# Reading a Nanobody Interface on an Archaeal L7Ae-Family Protein

Look first at the surface to be covered. On this target, a Ribosomal L7Ae/L30e/S12e/Gadd45 family protein from Archaea, the binder sits over a loop running through Lys77, Pro78 and Phe79, with the strand residues Val17 and Leu19 close by. Pro78 and Phe79 offer greasy, exposed surface, while Lys76 and Lys77 add positive charge. What should a binder place against such a patch?

One caution before we begin: the structures here are computed, and so are the outcomes, which come from a model's scoring of predicted interfaces and not from any measurement.

Target sequence: MIDLIKEVKDTLKDGKVVLGAEQTTKLMKQGKLNKVFLSSNCKEDVQKDLQKYAKISKVKLVNLSIPNKELGIICKKPFSISMIGVLE

Starting nanobody sequence: QVQLQESGGGLVQAGGSLRLSCAASGTIFSLLSMGWYRQAPGKERELVAGIDRGGDTYYADSVKSRFTISRDNAKNTVYLQMNSLKPEDTAVYYCAAYDPRDLLNPYWGQGTQVTVSS

A model of the two together, with the target as the first chain:
């Protein structure tokens, strides 16, 4: 898990990301993502919808072991984060 | 376009208090997550306190229990109550607003100087 958190932090420094479910889902449907990080408490129905599109778009879904509030703190944002989309 | 106006900065003695305000316009304020950041000379801008749309709050360890963030959606304003101020709190304080449609790129205010003298 610690390696995944480092990967998240490194990806954020690169700046080729989007935050949040709405933008992540939109860009995945457009085929613009290669990977999505998910918080441990991402809702099941949302996760199932993402898995459907991820298979079609060949996007890697990476499940984190930390909840959305902790992910927000790690990203130094004043909000919780359930999804981080990584742009191609 | 979201516009942010900070106020309430100034010079204060150590141990004193200040209340910063940040008025927002140009969007539906209740949809924004709001943060206060600060930047001291030669240092990176850091998150001091945040309050999301649901009212959950976030604090840096260095200011926990001394600072309180709050929001008044009727006045489109976020506040930072700063108590027990220390010289180490001296910085330019910036208000930031996060629109849910682009959570990576916040809107920034112009900043307000807070100077804490010993």
């Amino acid at each position: 898990m610690i390696d995944l958190i480092k990967e998240v932090k490194d990806t954020l420094k690169d700046g080729k990301v989007v935050l949040g479910a709405e933008q992540t889902t939109k860009l995945m449907k457009q085929g613009k993502l290669n990977k999505v990080f998910l918080s441990s408490n991402c809702k099941e129905d949302v996760q199932k919808d993402l898995q459907k599109y991820a298979k079609i778009s060949k996007v890697k879904l990476v499940n984190l072991s930390i909840p959305n509030k902790e992910l927000g703190i790690i990203c130094k944002k004043p909000f919780s984060i359930s999804m981080i989309g990584v742009l191609e | 376009q979201v516009q942010l106006q900070e106020s309430g900065g100034g010079l204060v003695q150590a141990g004193g208090s200040l209340r910063l305000s940040c008025a927002a316009s140009g969007t539906i304020f209740s949809l924004l997550s709001m943060g206060w950041y600060r930047q001291a000379p030669g240092k990176e801008r850091e998150l001091v306190a945040g309050i999301d749309r649901g009212g959950d709050t976030y604090y840096a360890d260095s200011v926990k229990s001394r600072f309180t963030i709050s929001r008044d959606n009727a006045k489109n304003t976020v506040y930072l109550q700063m108590n027990s101020l220390k010289p180490e709190d001296t910085a330019v304080y910036y208000c930031a607003a996060y629109d849910p449609r682009d959570l990576l790129n916040p809107y920034w205010g112009q900043g307000t100087q807070v100077t804490v003298s010993s």

Residues are numbered sequentially along each chain, not by an antibody scheme. In the starting design, the binder's Tyr98 and Leu103 (CDR3), Tyr58 and Asp52 (CDR2) and Ser33 (CDR1) all meet the target's Phe79. Leu104 (CDR3) lies against the target's Val17 and Leu19. From the framework, Leu47 rests on Lys76 and Lys77, and the side chain of Tyr37 hydrogen-bonds to the backbone of Lys76. This design is our first incumbent.

## 1. p.Gly50Ala

Gly50 sits in CDR2 and makes only slight contact with the target's Pro78. The mutation adds a single methyl group. Is p.Gly50Ala harmful or helpful?

Result: Harmful, apparently, and by a large margin in the predicted ranking. The model cannot place this variant reliably on the target, so there are no new contacts to read, and so small an addition does not obviously explain so large a loss. The incumbent stays.

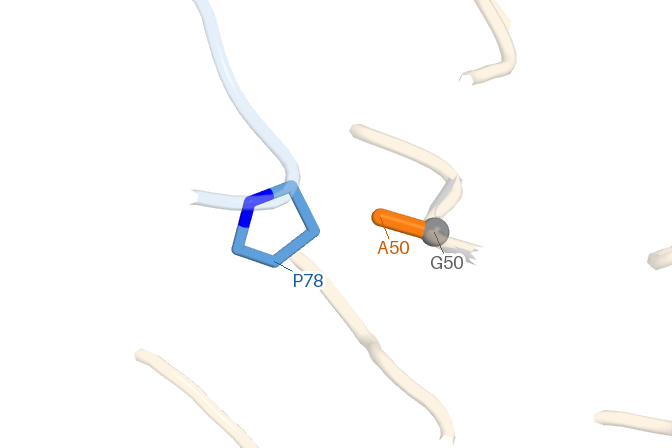
p.Gly50Ala laid onto the earlier design's pose, with the old side chain gray, the new one orange and the target's Pro78 blue. Throughout, dashed lines are the polar contacts of just the one model drawn; a bond that most other predictions lack is treated as absent in the text.

## 2. p.Ile51Val + p.Tyr98Arg

Two mutations arrive together. Ile51, in CDR2, grazes the target's Pro78. Tyr98, in CDR3, lies against Lys77, Pro78 and Phe79. Any binding penalty from p.Ile51Val + p.Tyr98Arg?

Result: Yes, a large predicted penalty. No trustworthy placement comes out, so the new contacts are unknown. Arginine gives up tyrosine's aromatic ring and brings positive charge towards the target's lysines, which may well hurt, but the pair was not separated. The incumbent stays.

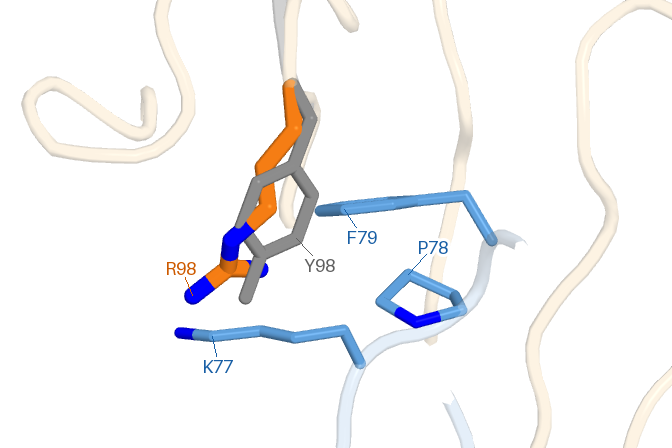
p.Tyr98Arg laid onto the earlier design's pose, beside the target's Lys77, Pro78 and Phe79.

## 3. p.Gly35Met

Gly35, in CDR1, has no side chain and only brushes the target's Pro78. Methionine puts a long, flexible chain there. Evaluate how p.Gly35Met affects this binder compared with the incumbent.

Result: It probably underperforms the incumbent, and badly. The variant gets no dependable pose, so its contacts cannot be compared. The likely reason is size: a long chain needs room at a position that previously held none. The incumbent stays.

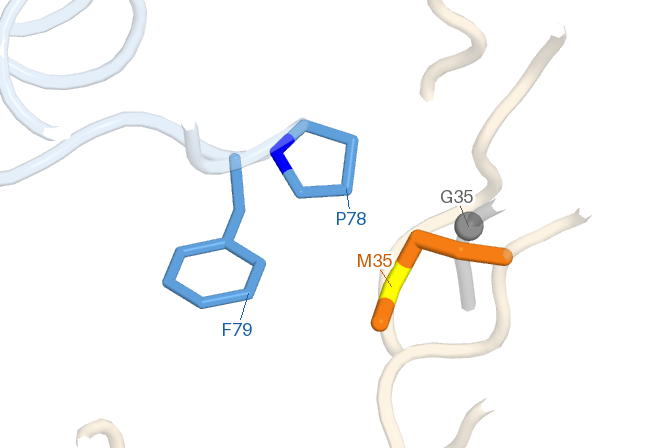
Close-up of p.Gly35Met, with the target's Pro78 and Phe79.

## 4. p.Gly50Ala + p.Tyr98Trp

Here p.Gly50Ala returns with a partner. Gly50 still only grazes Pro78, and Tyr98 still covers Lys77, Pro78 and Phe79. The second mutation swaps one aromatic ring for a larger one. What's the likely effect of the pair?

Result: Likely a gain in binding, so this variant becomes the incumbent. Ala50 now rests on Pro78, and Trp98 covers Pro78 and Phe79. The whole pose shifts: the binder's Arg53 forms a salt bridge with the target's Glu22, Pro100 also reaches Glu22, and the backbone of Leu103 hydrogen-bonds to Lys77. In exchange, the Tyr37 hydrogen bond, Leu47's contact with Lys77 and Tyr58's contact with Lys69 disappear. Trp98's larger aromatic surface may suit the Pro78 and Phe79 patch. Since p.Gly50Ala failed alone and p.Tyr98Trp was not tried alone, the gain belongs to the pair.

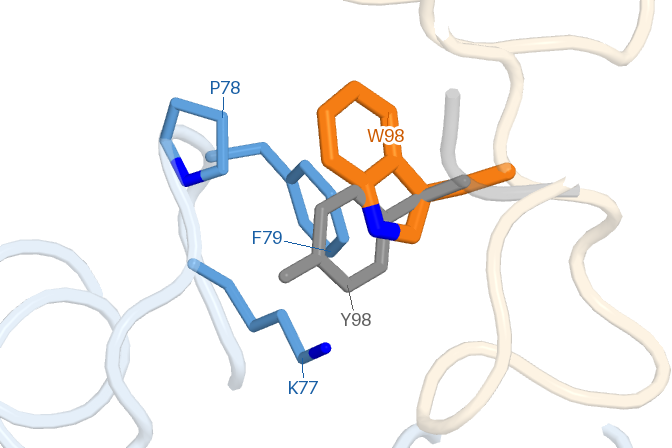
Close-up of p.Tyr98Trp, with the target's Lys77, Pro78 and Phe79.

## 5. p.Ser33Trp

Ser33, in CDR1, touches the target's Phe79. If one tryptophan can sit on this patch, can another? Is p.Ser33Trp harmful or helpful?

Result: Harmful, apparently, and severely so. Trp33 still meets Phe79, but the binder's Tyr58 loses its own contact with that residue. The bulk of tryptophan probably crowds its neighbour. The incumbent stays.

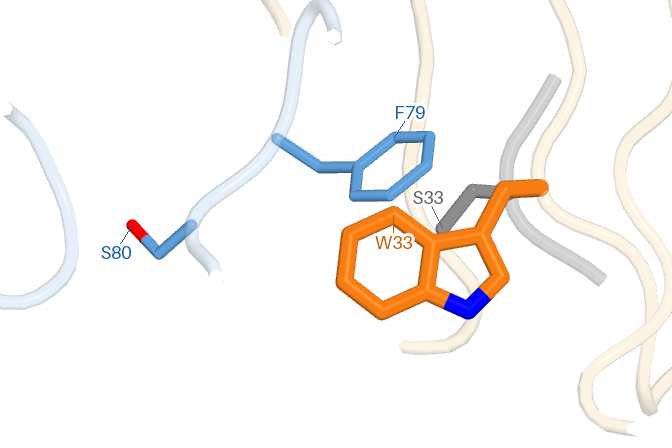
Close-up of p.Ser33Trp, with the target's Phe79 and Ser80.

## 6. p.Asp52Ser + p.Leu104Val

Asp52, in CDR2, lightly touches the target's Phe79. Leu104, in CDR3, covers Val17 and Leu19, and its backbone hydrogen-bonds to Lys77. Any binding penalty from p.Asp52Ser + p.Leu104Val?

Result: Yes, a predicted penalty. Ser52 keeps the same faint touch. Val104 keeps Leu19 and the backbone hydrogen bond but no longer reaches Val17, and the hydrogen bond from Arg101's backbone to the target's Gln23 is lost too. Valine's shorter side chain plausibly accounts for the missing Val17 contact, though the two mutations cannot be told apart in the outcome. The incumbent stays.

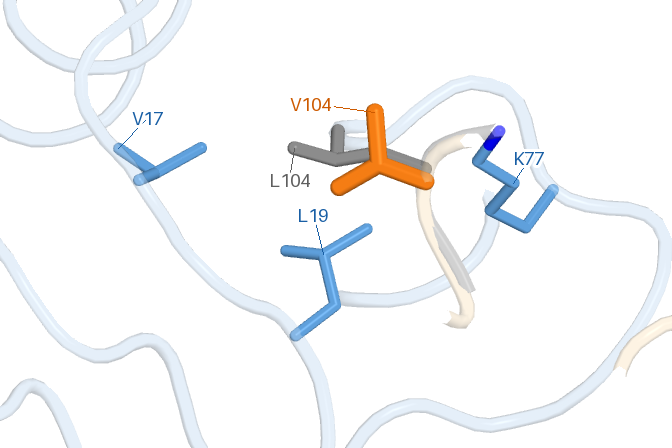
Close-up of p.Leu104Val, with the target's Val17, Leu19 and Lys77.

## 7. p.Trp98Ile

Trp98, in CDR3, lies on the target's Pro78 and Phe79. Isoleucine is also hydrophobic, but smaller and not aromatic. Is greasiness alone enough? Evaluate how p.Trp98Ile affects this binder compared with the incumbent.

Result: It probably underperforms the incumbent by a wide margin. The model no longer settles on a credible pose. Losing the broad aromatic surface is the likely cause. The incumbent stays.

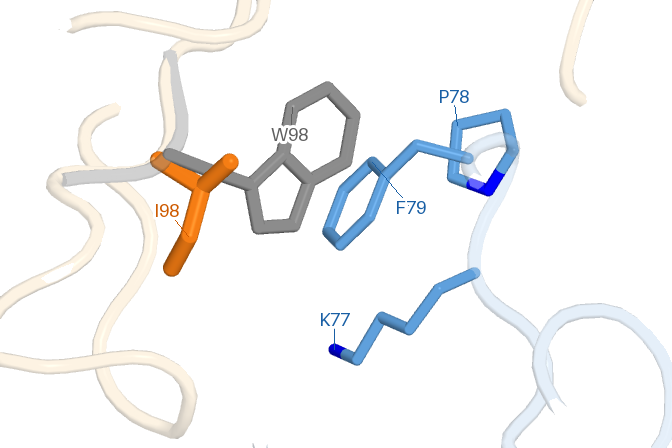
p.Trp98Ile laid onto the earlier design's pose, with the target's Lys77, Pro78 and Phe79.

## 8. p.Pro100Leu

Pro100, in CDR3, rests against the target's Glu22, the same residue that Arg53 holds by a salt bridge. What's the likely effect of p.Pro100Leu?

Result: Likely a loss in binding. Leu100 still touches Glu22, but the salt bridge between the binder's Arg53 and Glu22 is gone. Losing that pairing of opposite charges may explain the drop. The incumbent stays.

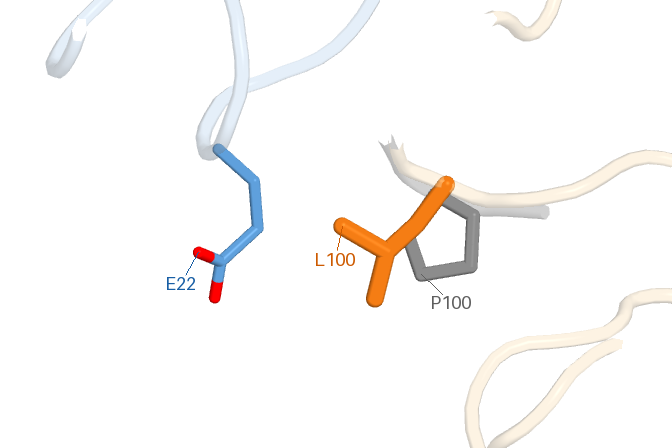
Close-up of p.Pro100Leu, with the target's Glu22.

## 9. p.Arg101Lys

Arg101, in CDR3, hydrogen-bonds to the target's Gln23 through its backbone, not its side chain. Does the side chain's identity then matter? Is p.Arg101Lys harmful or helpful?

Result: Neither, apparently; the predicted ranking is about the same. Lys101 makes the same backbone hydrogen bond to Gln23. The positive charge is kept as well, so little has really changed. With no clear gain, the incumbent stays.

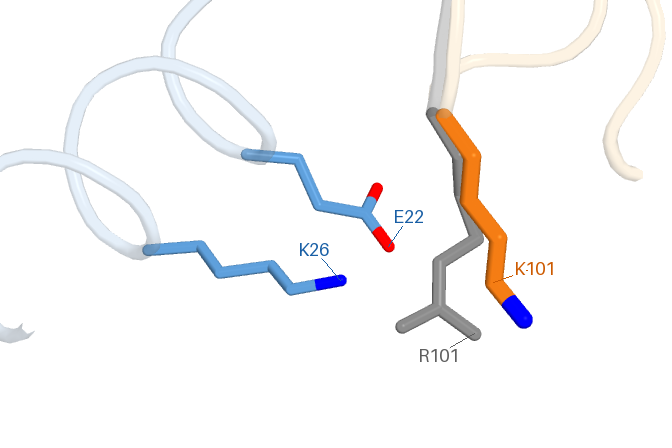
Close-up of p.Arg101Lys, with the target's Glu22 and Lys26.

## 10. p.Trp98Lys

Back to Trp98 on Pro78 and Phe79, this time exchanged for a long, charged chain. Any binding penalty from p.Trp98Lys?

Result: Yes, a large predicted penalty. Again there is no believable pose to inspect. Lysine offers no aromatic surface, and it adds positive charge to a neighbourhood that already holds the target's Lys76 and Lys77, a likely mismatch. The incumbent stays.

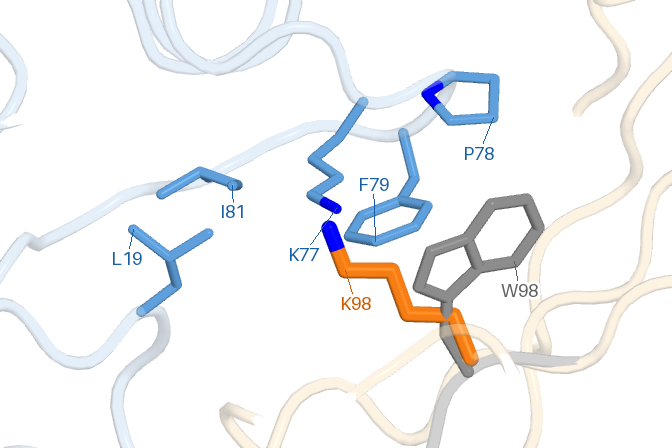
p.Trp98Lys laid onto the earlier design's pose, with the target's Leu19, Lys77, Pro78, Phe79 and Ile81.

## 11. p.Asp102Glu + p.Leu104Ile

Both mutations are in CDR3, and both look conservative. Asp102 barely meets the target's Gln23. Leu104 covers Val17 and Leu19, with its backbone hydrogen-bonded to Lys77. Evaluate how p.Asp102Glu + p.Leu104Ile affects this binder compared with the incumbent.

Result: It probably underperforms the incumbent, and by a lot. The predicted placement falls apart, leaving no contacts to interpret. Glutamate is longer than aspartate, and isoleucine is shaped differently from leucine, but nothing here shows which change matters. The incumbent stays.

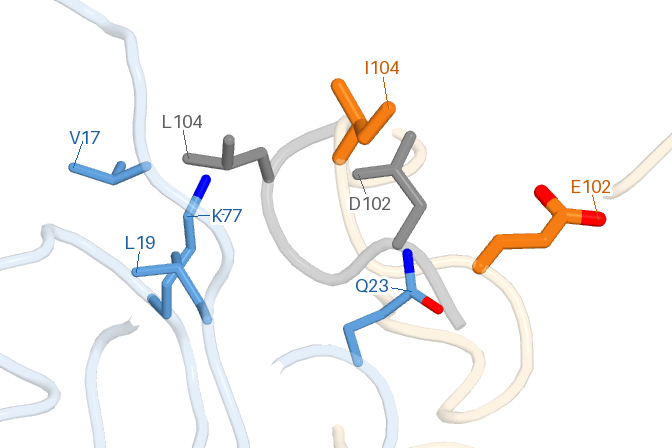
Close-up of p.Asp102Glu + p.Leu104Ile, with the target's Val17, Leu19, Gln23 and Lys77.

## 12. p.Tyr58Asn

Tyr58, in CDR2, lies against the target's Pro78 and Phe79. Asparagine gives up the ring for a small polar amide. What's the likely effect of p.Tyr58Asn?

Result: Likely a gain in binding, so this variant becomes the incumbent. Asn58 gives up the packing and instead hydrogen-bonds, through its side chain, to the backbone of Pro78. A compact polar group that can satisfy the loop's backbone is a plausible reason for the improvement.

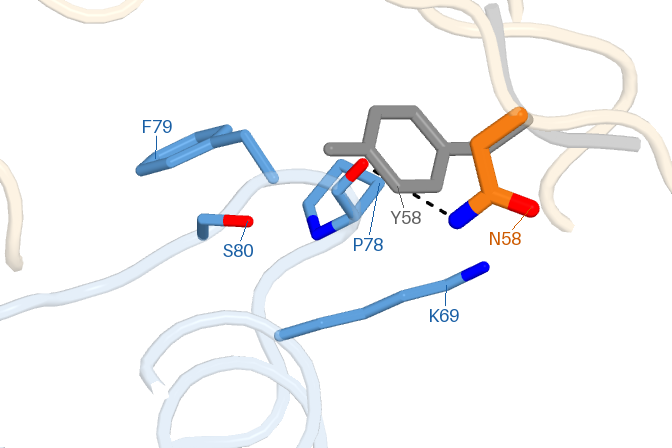
Close-up of p.Tyr58Asn, with the target's Lys69, Pro78, Phe79 and Ser80.

## 13. p.Trp98Tyr

Trp98 still covers the target's Pro78 and Phe79. Tyrosine is aromatic too, and it is what the starting design carried here. Is p.Trp98Tyr harmful or helpful?

Result: Harmful, apparently, and strongly so. Yet Tyr98 touches Lys77, Pro78 and Phe79, one residue more than Trp98 does. The contact list therefore does not explain the loss; tyrosine's smaller ring system may simply fill this site less well. The incumbent stays.

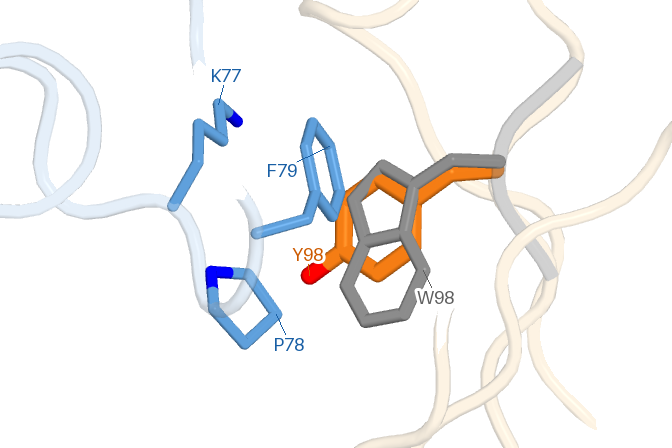
Close-up of p.Trp98Tyr, with the target's Lys77, Pro78 and Phe79.

## 14. p.Pro100Ser + p.Leu103Ile

Both positions are in CDR3. Pro100 rests on the target's Glu22. Leu103 lies against Leu19 and Phe79, and its backbone hydrogen-bonds to Lys77. Any binding penalty from p.Pro100Ser + p.Leu103Ile?

Result: Yes, a predicted penalty, even though several contacts grow. Ser100 hydrogen-bonds to Glu22, Ile103 adds Lys77 and Ile81 to its packing and keeps its backbone hydrogen bond, and Trp98 gains Lys77. Against that, Leu104's backbone hydrogen bond to Lys77 is lost. That loss may contribute, but the contacts do not settle the matter, nor do they separate the two mutations. The incumbent stays.

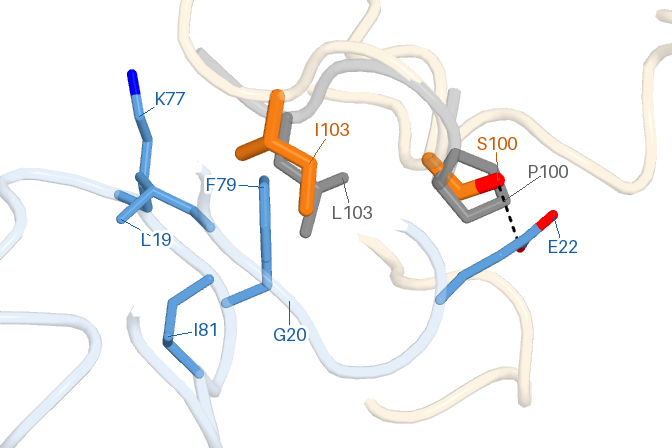
Close-up of p.Pro100Ser + p.Leu103Ile, with the target's Leu19, Gly20, Glu22, Lys77, Phe79 and Ile81.

## 15. p.Ser33Met

Ser33, in CDR1, touches the target's Phe79. Methionine is larger and greasier, but flexible. Evaluate how p.Ser33Met affects this binder compared with the incumbent.

Result: It probably matches the incumbent. Met33 keeps the contact with Phe79, while the hydrogen bond from Arg101's backbone to Gln23 drops out. Extra hydrophobic size seems to buy nothing here. The incumbent stays.

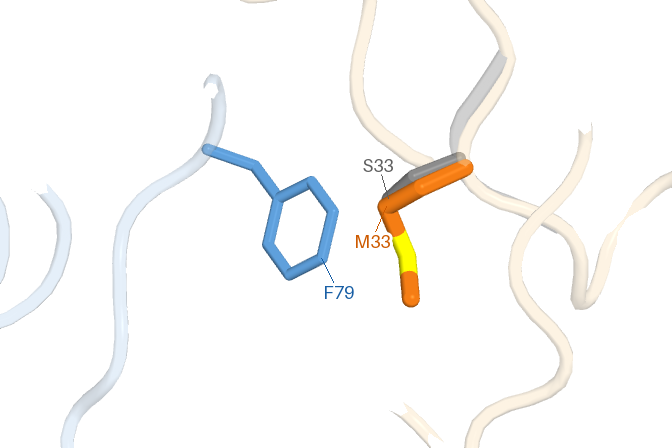
Close-up of p.Ser33Met, with the target's Phe79.

## 16. p.Ser33Asn

The same serine, touching the same Phe79, now becomes a somewhat larger residue that stays polar and uncharged. What's the likely effect of p.Ser33Asn?

Result: Likely a gain in binding, so this variant becomes the incumbent. Asn33 still meets Phe79, and the Arg101 backbone hydrogen bond to Gln23 is again absent. No listed contact accounts for the gain; a modest polar side chain may just suit this spot.

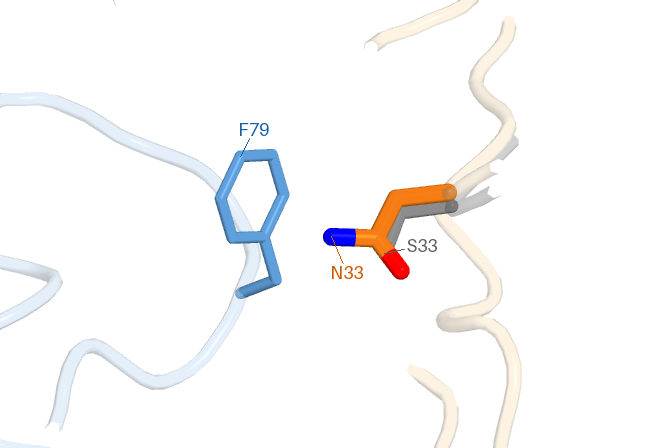
Close-up of p.Ser33Asn, with the target's Phe79.

## 17. p.Asn58Gly

Asn58, in CDR2, hydrogen-bonds through its side chain to the backbone of the target's Pro78. Glycine removes that side chain altogether. Is p.Asn58Gly harmful or helpful?

Result: Harmful, apparently. Gly58 has no lasting contact with the target. The Arg101 backbone hydrogen bond to Gln23 returns, but the variant still ranks worse. Losing the amide, and its hydrogen bond with it, is the likely reason. The incumbent stays.

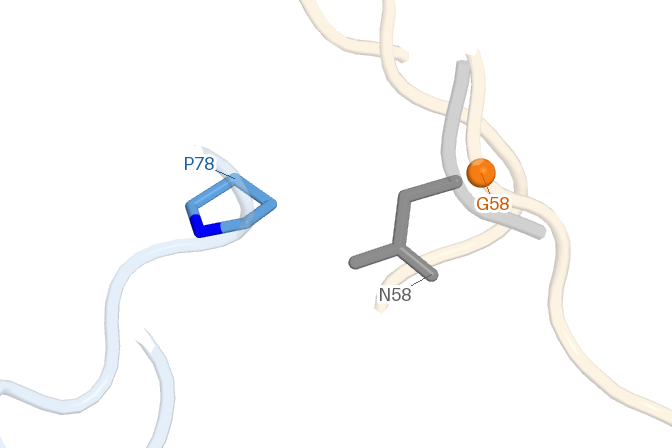
Close-up of p.Asn58Gly, with the target's Pro78.

## 18. p.Leu104Asp

Leu104, in CDR3, covers the target's Val17 and Leu19, with a backbone hydrogen bond to Lys77. Aspartate could pair with that lysine's charge. Is the trade worthwhile? Any binding penalty from p.Leu104Asp?

Result: Yes, a predicted penalty. Asp104 does form a salt bridge with Lys77, but it keeps only Leu19 and loses both Val17 and the backbone hydrogen bond. A charged group is probably a poor substitute for leucine against these hydrophobic residues. The incumbent stays.

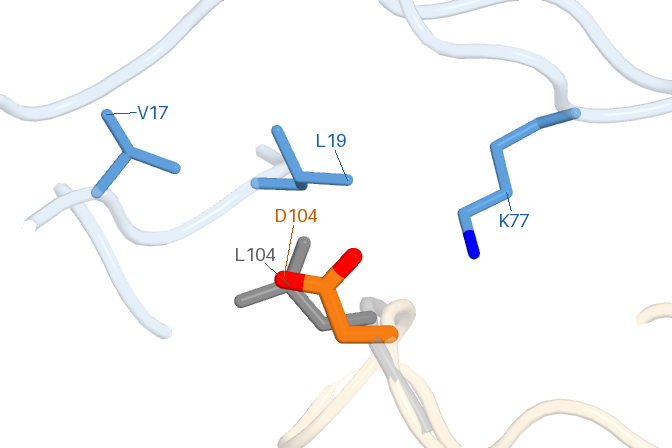
Close-up of p.Leu104Asp, with the target's Val17, Leu19 and Lys77.

## 19. p.Asn33Asp

Asn33, in CDR1, touches the target's Phe79. Aspartate is nearly the same size but carries a negative charge. Evaluate how p.Asn33Asp affects this binder compared with the incumbent.

Result: It probably underperforms the incumbent. Asp33 still meets Phe79, but the salt bridge between the binder's Arg53 and the target's Glu22 is lost. With size almost unchanged, the added charge is the likely culprit. The incumbent stays.

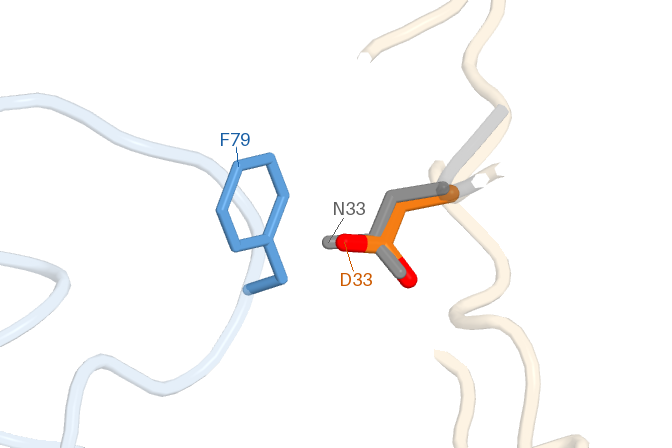
Close-up of p.Asn33Asp, with the target's Phe79.

## The best design

The last incumbent, and so the best overall, is the variant from question 16. It carries p.Ser33Asn + p.Gly50Ala + p.Tyr58Asn + p.Tyr98Trp relative to the start, and it is predicted to be far better than the starting design, with a confidently modelled interface.

Final nanobody sequence: QVQLQESGGGLVQAGGSLRLSCAASGTIFSLLNMGWYRQAPGKERELVAAIDRGGDTNYADSVKSRFTISRDNAKNTVYLQMNSLKPEDTAVYYCAAWDPRDLLNPYWGQGTQVTVSS

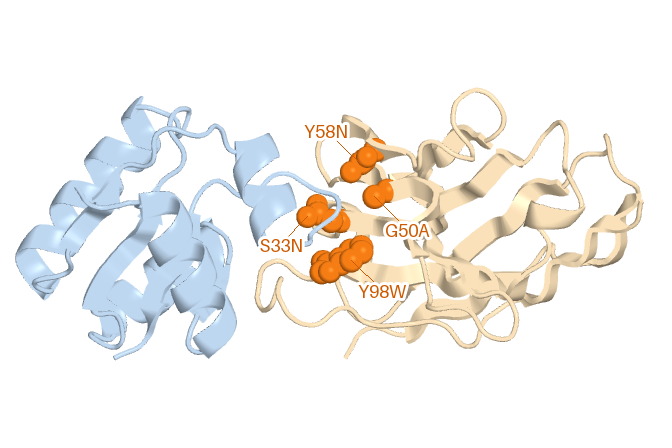
The whole final complex, with the target pale blue, the binder pale orange and the side chains that differ from the start shown as orange spheres.

## What this target wants from a binder

The predictions favor a large aromatic residue at position 98, facing the target's Pro78 and Phe79. In the later designs tryptophan is strongly preferred there: isoleucine, lysine and tyrosine each rank far worse. Alanine at position 50 is favored only in company with Trp98, and whether Trp98 would do as well beside Gly50 remains untested.

Position 58 favors a small polar side chain that hydrogen-bonds to the backbone of Pro78; asparagine outranks both tyrosine and glycine. Position 33, near Phe79, favors neutral asparagine. Serine and methionine trail it, aspartate is worse, and tryptophan does badly in an earlier background.

Position 104 favors leucine against Val17 and Leu19. Aspartate loses on its own, while valine and isoleucine were tried only alongside other mutations, so their share of the blame is uncertain. At position 100, proline is favored over leucine; serine was tested only in a pair. Arg53 appears useful for its salt bridge with Glu22, though it was never mutated itself.

What should be avoided? A long side chain at position 35, bulk at position 33, and charge in place of the hydrophobic residues at 98 and 104. Avoid, too, simply counting contacts: Tyr98 touches more than Trp98 yet ranks far lower, and the Arg101 backbone hydrogen bond is absent from the best design. For this target, the predictions favor the right side chain in each place over the longest list of contacts.